# Fitting an antibody to an XRE family transcriptional regulator

The surface this antibody covers is a patch of helices and adjoining loops, rich in charged side chains, with a small nonpolar area among them. It belongs to an XRE family transcriptional regulator from Sphingomonadales, and the sequence shown may be one domain of that protein.

Target sequence: MDICKHFGANVRRIRRAKDMSQEELAHRADIHRTYLSALERSGGRNPTIRVVDRLARALEVTPGQLLDYSHQGTSVR

The binder is an Fv, made of the variable domains of a heavy chain (HC) and a light chain (LC).

Starting design: VH: EVQLQESGAELMKPGASVKISCKATGYTIIDYAMEWIKQRPGHSLEWIGEIILLLNKIYYNEKVKGKVTFTADASSNTAYMQLSSLTSEDSAVYYCARADEGIAYWGQGTTLTVSS VL: DIELTQSPATLSVTPGDSVSLSCRASQSISFYLHWYQQKSHESPRLLIKYTSQLVSGIPSRFSGSGSGTDFTLSINSVETEDFGVYFCQQKGSRSITFGGGTKLDIK

Backbone model:
């Protein structure tokens, strides 16, 4: 899987697990909602490391958790 | 269709413990926060806390700290809430509920009655 | 904890009347407020999310407005099925709270 698609899928999955809308996350991460929507759906966005960091902080996770392939195969039971 | 099925009504004595189950169908409990909510007769809804399995995070309302324990079994898609040291103040209906931009899906409620 | 104060406690109306229910927060919660309806012996039903977003399947006679600390649920032309208790709920902080409720009764 492409890393940008994987990142977008992780952002979406974690955001929903925390009961956050795209609008809420975008606001907390200080990015535009349309940019966040593109990050989550297309996998075609290649965010800067600073954008990754802002999203991680807003979601209260590490940047590594947003990039980690192992989360797709690991269930939080 | 998303459904949350709670365990049946409980009649308990003071000092006992009880464990309420919440079995989810139509989705995987790992992917959404599970809320637990108390409602005493004639009273408003009171948030007990939430479990976020994806992140291994549990948050309890400060007012229930030490009274409540959340657990879950991902293989059976079931969440649990344990109440300890029961008193008459614990007599209420208890809901499990799924949070996803608001709380759209609720269990049917478990009525707990604590009497001597 | 953020306290939510709902008013009035009870509102008696005739079907066809239009009504507004108030929810006030003890501190700003931006727009992070949801509204629920609960009928006797039933679980709560989500009506409005994020102040003003009508949930799919909820009749358009329901609407929400406000921001910060002052929020309103409006019902345009109350129907008999609308009687019950209405709760507001905030998620502007980690600790979720509900208002005390407004009972909508038939006059």
């Amino acid at each position: 899987m492409d890393i940008c698609k994987h990142f977008g899928a992780n952002v979406r999955r974690i955001r929903r697990a925390k009961d956050m809308s795209q609008e809420e996350l975008a606001h907390r991460a200080d990015i535009h909602r349309t940019y966040l929507s593109a990050l989550e759906r297309s996998g075609g966005r290649n965010p800067t490391i600073r954008v990754v960091d802002r999203l991680a902080r807003a979601l209260e996770v590490t940047p590594g958790q947003l990039l980690d392939y192992s989360h797709q195969g690991t269930s939080v039971r | 269709e998303v459904q949350l099925q709670e365990s049946g009504a409980e009649l308990m004595k003071p000092g006992a413990s009880v464990k309420i189950s919440c079995k989810a169908t139509g989705y995987t409990i790992i992917d959404y926060a599970m809320e637990w909510i108390k409602q005493r007769p004639g009273h408003s809804l009171e948030w007990i806390g939430e479990i976020i399995l994806l992140l291994n995070k549990i948050y309890y309302n400060e007012k229930v700290k030490g009274k409540v324990t959340f657990t879950a079994d991902a293989s059976s898609n079931t969440a649990y809430m344990q109440l300890s040291s029961l008193t008459s103040e614990d007599s209420a209906v208890y809901y499990c509920a799924r949070a996803d931009e608001g709380i759209a899906y609720w269990g049917q409620g478990t009525t707990l009655t604590v009497s001597s | 904890d953020i306290e939510l104060t709902q008013s009035p406690a009870t509102l008696s109306v005739t079907p066809g009347d239009s009504v507004s229910l108030s929810c006030r927060a003890s501190q700003s919660i931006s727009f992070y407020l949801h509204w629920y309806q609960q009928k006797s012996h039933e679980s709560p039903r989500l009506l409005i999310k994020y102040t003003s977003q009508l949930v799919s399947g909820i009749p358009s006679r329901f609407s929400g407005s406000g921001s910060g600390t002052d929020f309103t649920l409006s019902i345009n032309s109350v129907e008999t099925e609308d009687f019950g208790v209405y709760f507001c709920q905030q998620k502007g902080s980690r600790s979720i709270t509900f208002g005390g409720g407004t009972k909508l009764d038939i006059k």

Binder residues carry an HC or LC label, and unlabelled residues belong to the target. Numbering is sequential along each chain and follows no antibody scheme. All structures and binding outcomes here come from computation, not measurement.

At the start, HC Leu54 and HC Leu55 cover a helical face formed by Arg13, Ile14, Ala17 and Lys18. The third HC binding loop, CDR-H3, meets the target loop around Asp19, while the light chain reaches Asp19, Ser21, Glu24 and Glu60. Each round makes one or two replacements in the best design so far, the incumbent, and is judged against it.

## The heavy chain against the helix and the Asp19 loop

Round 1 tries HC D100G, and predicted affinity is far lower. HC Asp100 forms a salt bridge with Arg16 and hydrogen-bonds through its backbone to Asp19, despite their like charges. With glycine, the complex cannot be modelled reliably. Glycine may make the loop too flexible to hold that backbone bond in place.

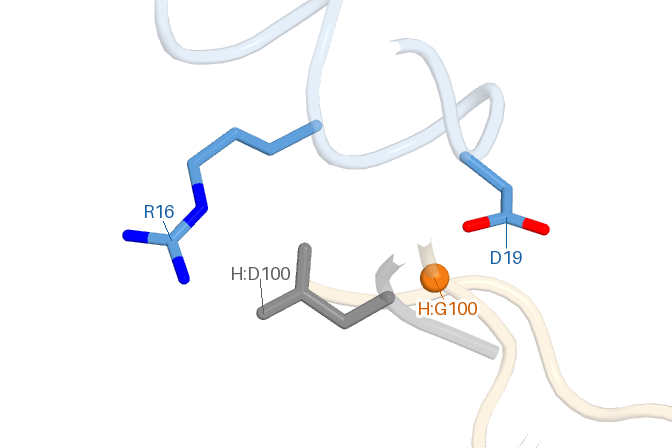
HC D100G is overlaid on the earlier pose near Arg16 and Asp19, with the old side chain gray, the new residue orange and target residues blue. These views use one predicted model apiece and draw its polar contacts as dashes; some don't hold up in repeat predictions, and the text doesn't count them.

In round 2, HC A33T leaves predicted binding essentially unchanged. Both residues make a backbone-to-backbone hydrogen bond with Ala17, and threonine adds a side-chain bond to the same backbone. The new bond may only repay the cost of taking a hydroxyl out of water. Alanine stays.

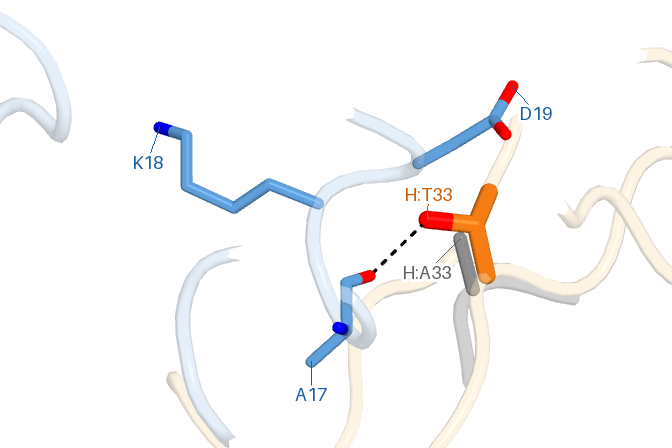
HC A33T is shown with target Ala17, Lys18 and Asp19.

HC L54F, in round 3, ranks far lower. Leucine lies against Arg13, Ile14 and Ala17, whereas the phenylalanine variant finds no dependable placement. Both side chains are hydrophobic, so the likely difficulty is fitting a broad, rigid ring against this part of the helix.

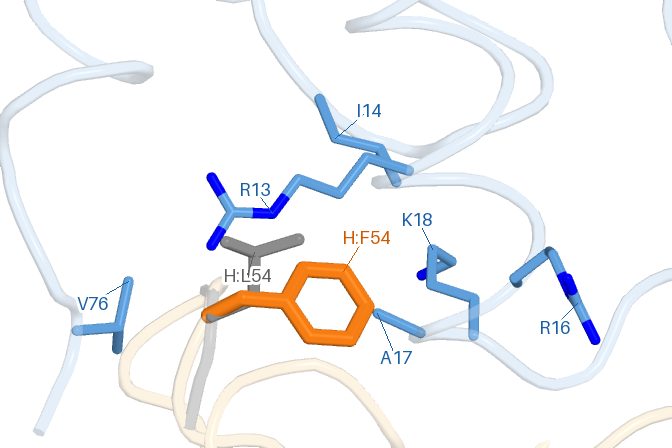
HC L54F is overlaid on the earlier pose near Arg13, Ile14, Ala17 and Lys18.

Round 4 combines HC D31F + HC I52M and comes out far behind in the prediction. HC Asp31 pairs with Arg13, and HC Ile52 rests on Ala17 and Lys18. The variant, whose binding geometry is uncertain, gives up that charge pair and trades a branched side chain for a flexible one. Either change could be responsible.

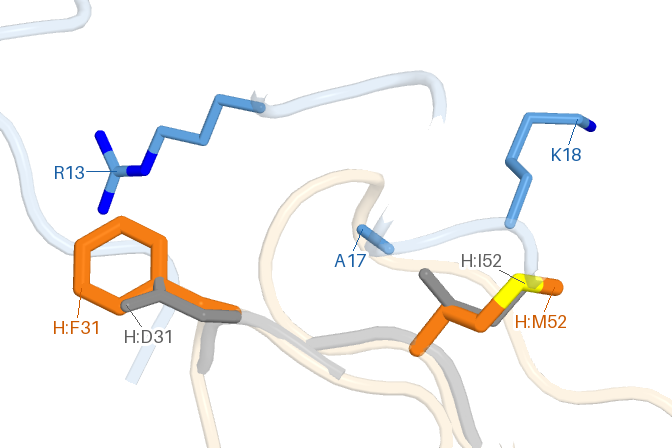
HC D31F + HC I52M is overlaid on the earlier pose near Arg13, Ala17 and Lys18.

With HC L54R in round 5, predicted binding is greatly reduced. No trustworthy arrangement replaces the leucine's contacts with Arg13, Ile14 and Ala17. A positive charge probably suits neither the nonpolar patch nor the neighbouring Arg13.

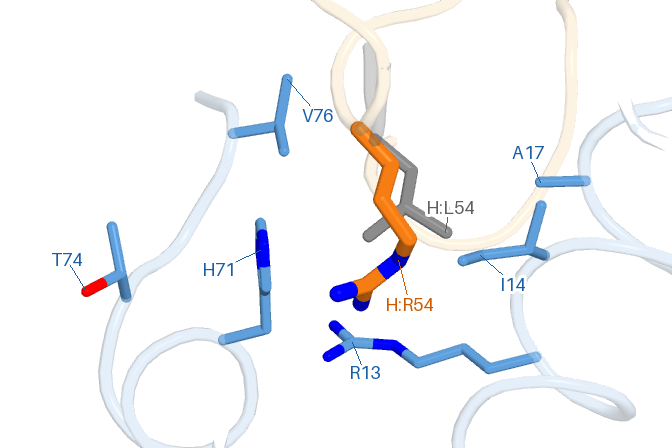
HC L54R is overlaid on the earlier pose near Arg13, Ile14, Ala17 and His71.

Round 6 makes HC L53I + HC A99Y, which ranks much lower. In the incumbent, HC Leu53 touches Val76 and the small HC Ala99 sits against Asp19. The variant has no well-defined binding mode. Tyrosine may crowd the Asp19 loop, although its effect cannot be separated from that of the isoleucine.

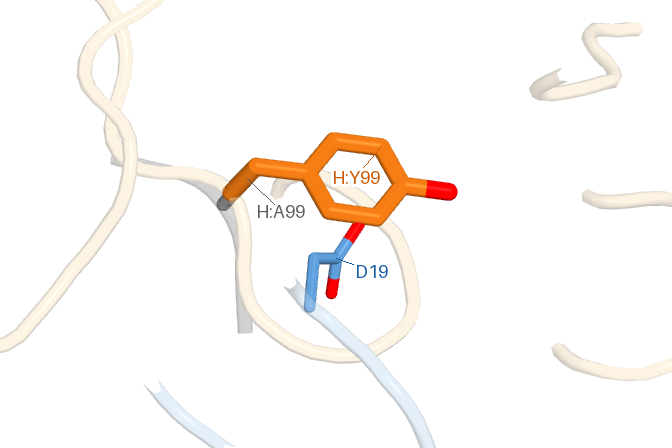
HC A99Y is overlaid on the earlier pose beside Asp19.

Round 7 tests HC A99N alone, and predicted affinity is again far lower. A larger, polar amide replaces the methyl group beside Asp19, and the position of the antibody becomes uncertain. This suggests that there is little spare room here.

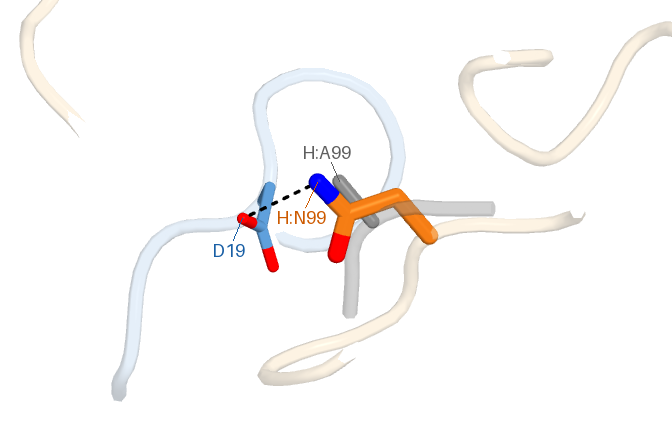
HC A99N is shown beside target Asp19.

## In and around CDR-H2 and CDR-H3

Round 8 makes HC I103L, which ranks higher and becomes the incumbent. Neither isoleucine nor leucine keeps a steady contact with the target, so direct contacts do not explain the gain. The different branching may help CDR-H3 settle into a suitable shape.

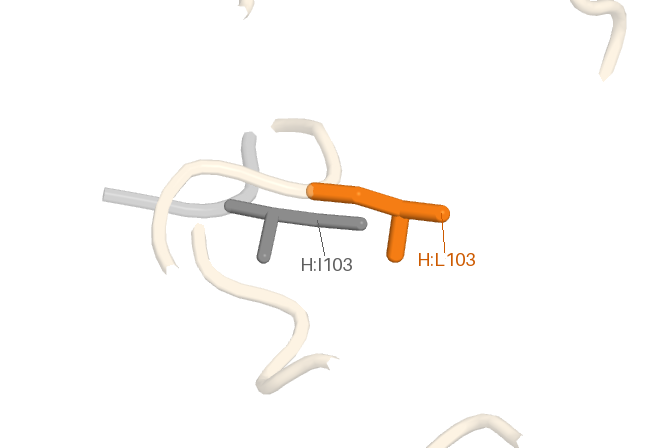
HC I103L is shown, with no target residue near enough to draw.

In round 9, HC L54Q comes out far behind in the prediction. Glutamine is close to leucine in size but polar, and the fit against Arg13, Ile14 and Ala17 gives way to an uncertain complex. Together with phenylalanine and arginine, it suggests that this site needs both nonpolar character and a compact shape.

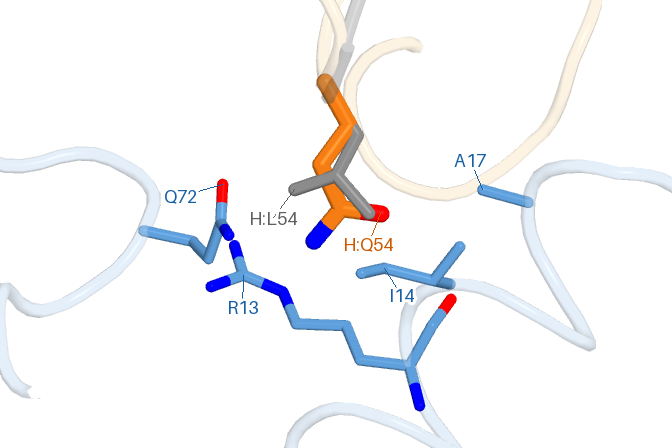
HC L54Q is overlaid on the earlier pose near Arg13, Ile14, Ala17 and Gln72.

Round 10 repeats HC D100G in the new incumbent, and predicted binding is sharply reduced. Here HC Asp100 shows only its backbone bond to Asp19, yet the glycine variant still cannot be placed with confidence. With no steady salt bridge to lose, loop flexibility becomes the more plausible explanation.

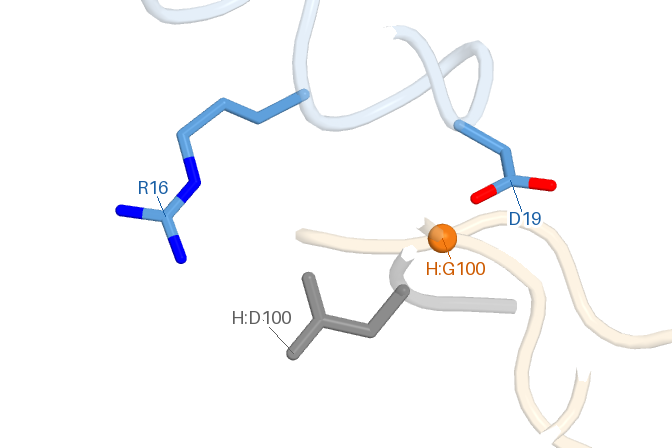
HC D100G is overlaid on the earlier pose near Arg16 and Asp19.

For HC K57R, in round 11, predicted affinity is higher, and the replacement is kept. Lysine and arginine both hydrogen-bond to the backbone of Glu60, and arginine also comes near the positive Lys18. Its guanidinium group may offer bonding geometry good enough to outweigh that repulsion, though the contacts alone show no clear advantage.

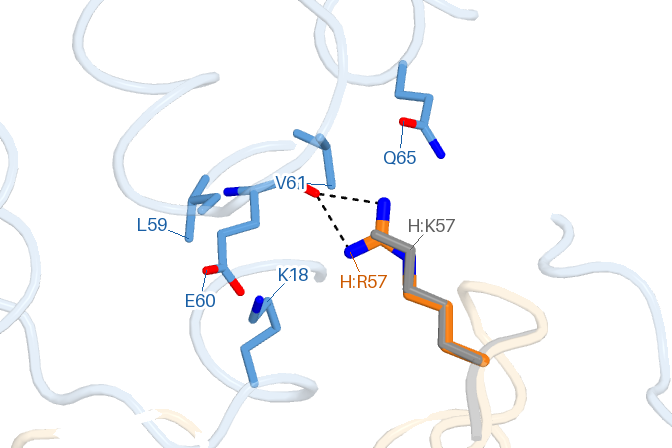
HC K57R is shown with target Lys18, Glu60 and Val61.

## The light chain and the charged rim

Round 12 pairs HC D31N + LC Y32W and ranks lower. HC Asn31 loses the salt bridge to Arg13 and only grazes Arg16 and Ala17. LC Trp32 still lies against Glu24 and Arg28, but touches His27 without the tyrosine's hydrogen bond. Nearby, LC Phe31 loses contact with Glu23, Glu24 and His27. Either the lost polar bonds or the disturbed packing could account for the decline.

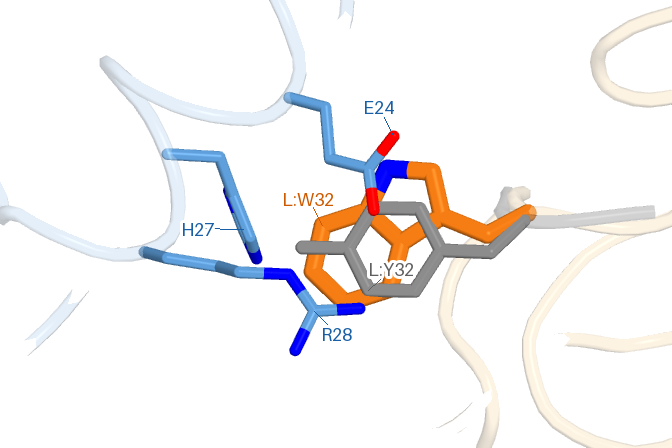
LC Y32W is shown with target Glu24, His27 and Arg28.

With LC R94L in round 13, predicted affinity is much lower. Arginine forms a salt bridge with Glu60, while leucine makes no lasting target contact. LC Phe31 also lets go of Glu24 and His27, and LC Tyr50 no longer rests against Glu24. The charge pair probably helps seat the light chain as a whole.

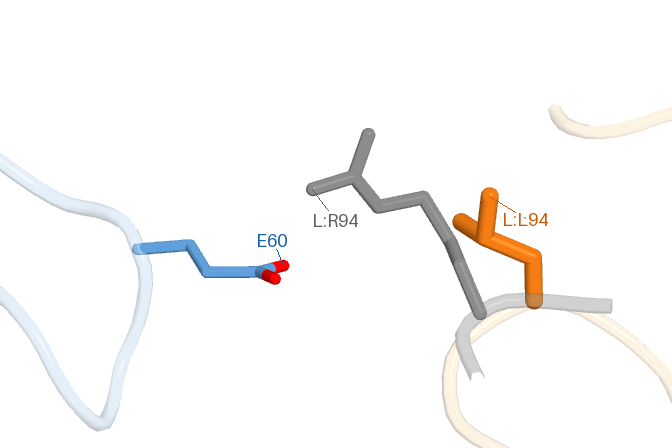
LC R94L is shown beside target Glu60.

Round 14 tries LC K91R, and predicted binding is greatly reduced. The lysine forms salt bridges with Asp19 and Glu24, hydrogen-bonds to the Asp19 backbone, and bonds to Arg28 through its own backbone. Arginine preserves the charge but yields no reliable complex. Its wider tip may not fit where lysine's small ammonium group serves several partners.

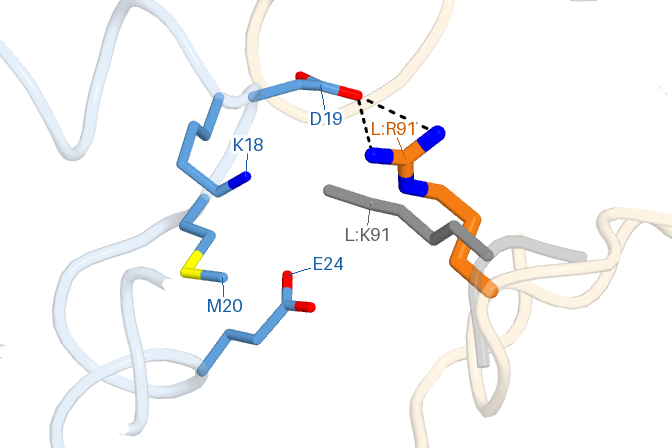
LC K91R is shown with target Lys18, Asp19, Met20 and Glu24.

## Both chains along the stretch from Arg16 to Arg28

Round 15 combines HC A99G + LC G92E, which comes out ahead in the prediction, and both replacements are carried forward. HC Gly99 only brushes Asp19, where alanine sat against it, and LC Glu92 touches Arg28 as lightly as glycine did. LC Tyr32 gains packing against His27, while HC Ile52 and HC Leu54 lose contact with Ala17. The intermittent salt bridge from HC Asp100 to Arg16 also disappears. Extra room at Asp19 or attraction toward Arg28 could help, but neither replacement can be credited alone.

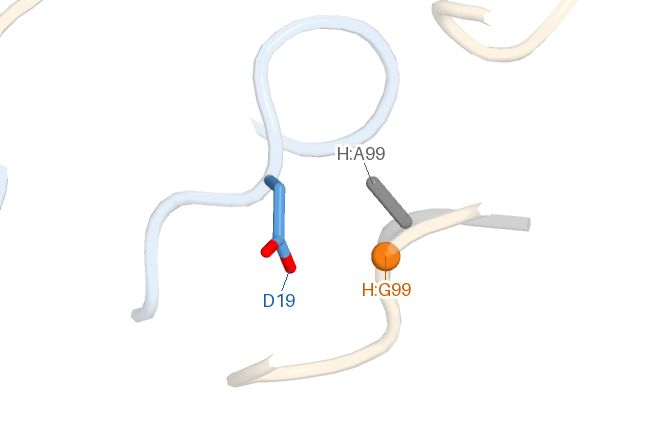
HC A99G is shown beside target Asp19.

In round 16, HC D100N improves predicted binding and joins the incumbent. Asparagine keeps the backbone bond to Asp19. Elsewhere, LC Glu92 gains a backbone bond to Arg28, and LC Tyr32 loses its packing against His27. Unlike glycine, asparagine removes the negative charge near Asp19 while retaining a side chain of similar shape, which may ease repulsion without loosening the loop.

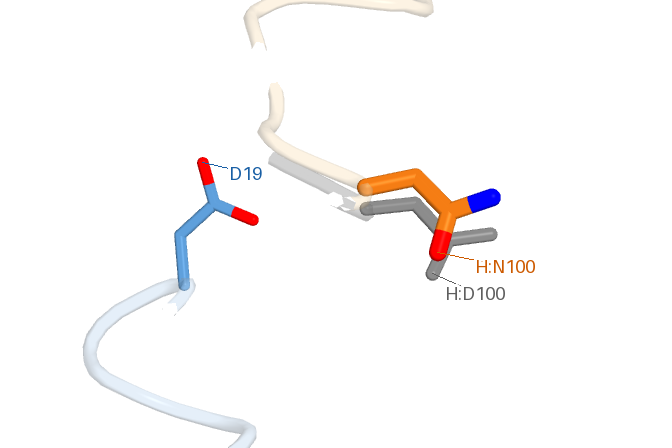
HC D100N is shown beside target Asp19.

Round 17, LC Y32I + LC I96L, ranks about level and is not adopted. LC Ile32 keeps contact with Glu24 but gives up the tyrosine's contacts with His27 and Arg28, and LC position 96 has no steady target contact either way. LC Glu92 loses its bond to Arg28. New contacts may compensate, as LC Ser30 meets His27 and LC Ser93 hydrogen-bonds to Glu60.

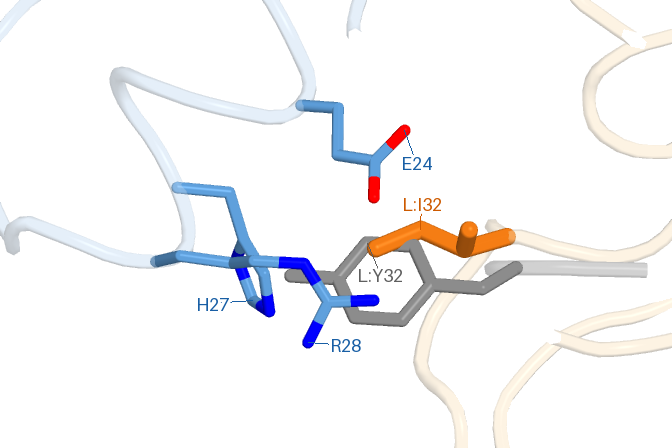
LC Y32I is shown with target Glu24, His27 and Arg28.

Round 18 makes HC Y32F + HC G99A, and predicted affinity is lower. Phenylalanine still leans on Arg16 but lacks the tyrosine's hydrogen bond to it, while alanine restores the closer contact with Asp19. The missing hydroxyl, renewed crowding or both may be the cause, and the incumbent stands.

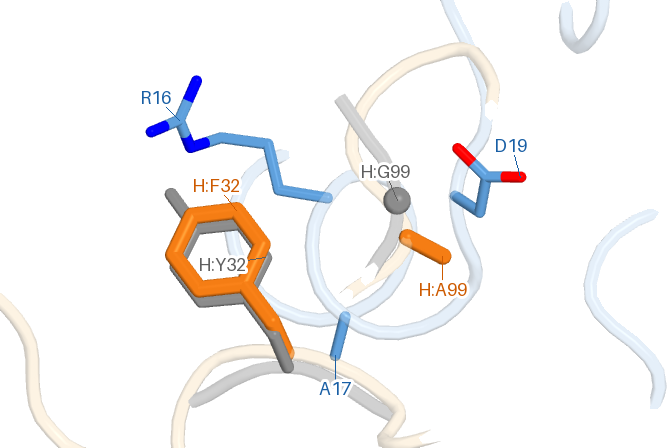
HC Y32F + HC G99A is shown with target Arg16, Ala17 and Asp19.

## The whole interface

The best design is the incumbent from round 16, carrying HC K57R + HC A99G + HC D100N + HC I103L + LC G92E. It ranks far higher than the starting design, and its interface is predicted with confidence.

Final design: VH: EVQLQESGAELMKPGASVKISCKATGYTIIDYAMEWIKQRPGHSLEWIGEIILLLNRIYYNEKVKGKVTFTADASSNTAYMQLSSLTSEDSAVYYCARGNEGLAYWGQGTTLTVSS VL: DIELTQSPATLSVTPGDSVSLSCRASQSISFYLHWYQQKSHESPRLLIKYTSQLVSGIPSRFSGSGSGTDFTLSINSVETEDFGVYFCQQKESRSITFGGGTKLDIK

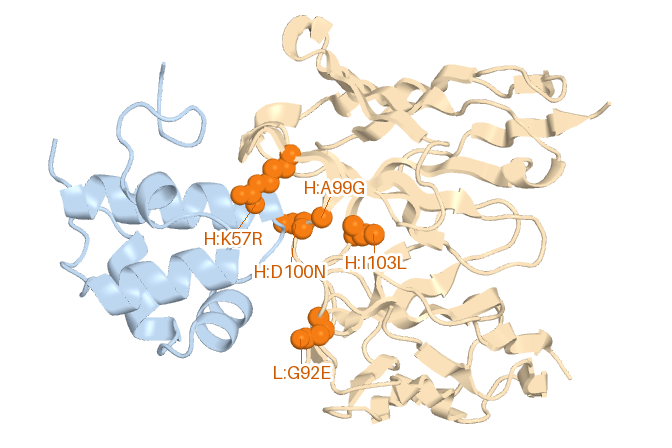
The final complex shows the target in pale blue and the binder in pale orange, with side chains that differ from the start as orange spheres.

On the helix bearing Ile14 and Ala17, the predictions favor a compact aliphatic side chain, with leucine at HC position 54 far ahead of the aromatic, charged and polar alternatives tried. HC Leu55 extends that cover. HC Asp31 and HC Tyr32 supply an acid for Arg13 and a hydroxyl for Arg16, although each is tested only in paired replacements.

At Asp19, the favored CDR-H3 binds through the backbone of HC positions 100 to 102. It has a very small residue at 99, neutral asparagine at 100 and leucine at 103, which has no steady target contact. The acidic surface is best met by LC Lys91 at Asp19 and Glu24, with LC Arg94 pairing with Glu60 and HC Arg57 bonding to its backbone.

The predictions argue against glycine at HC position 100, side chains larger than alanine at HC position 99, and loss of the positive charge at LC position 94. They also disfavor arginine at LC position 91, where shape appears to matter as well as charge.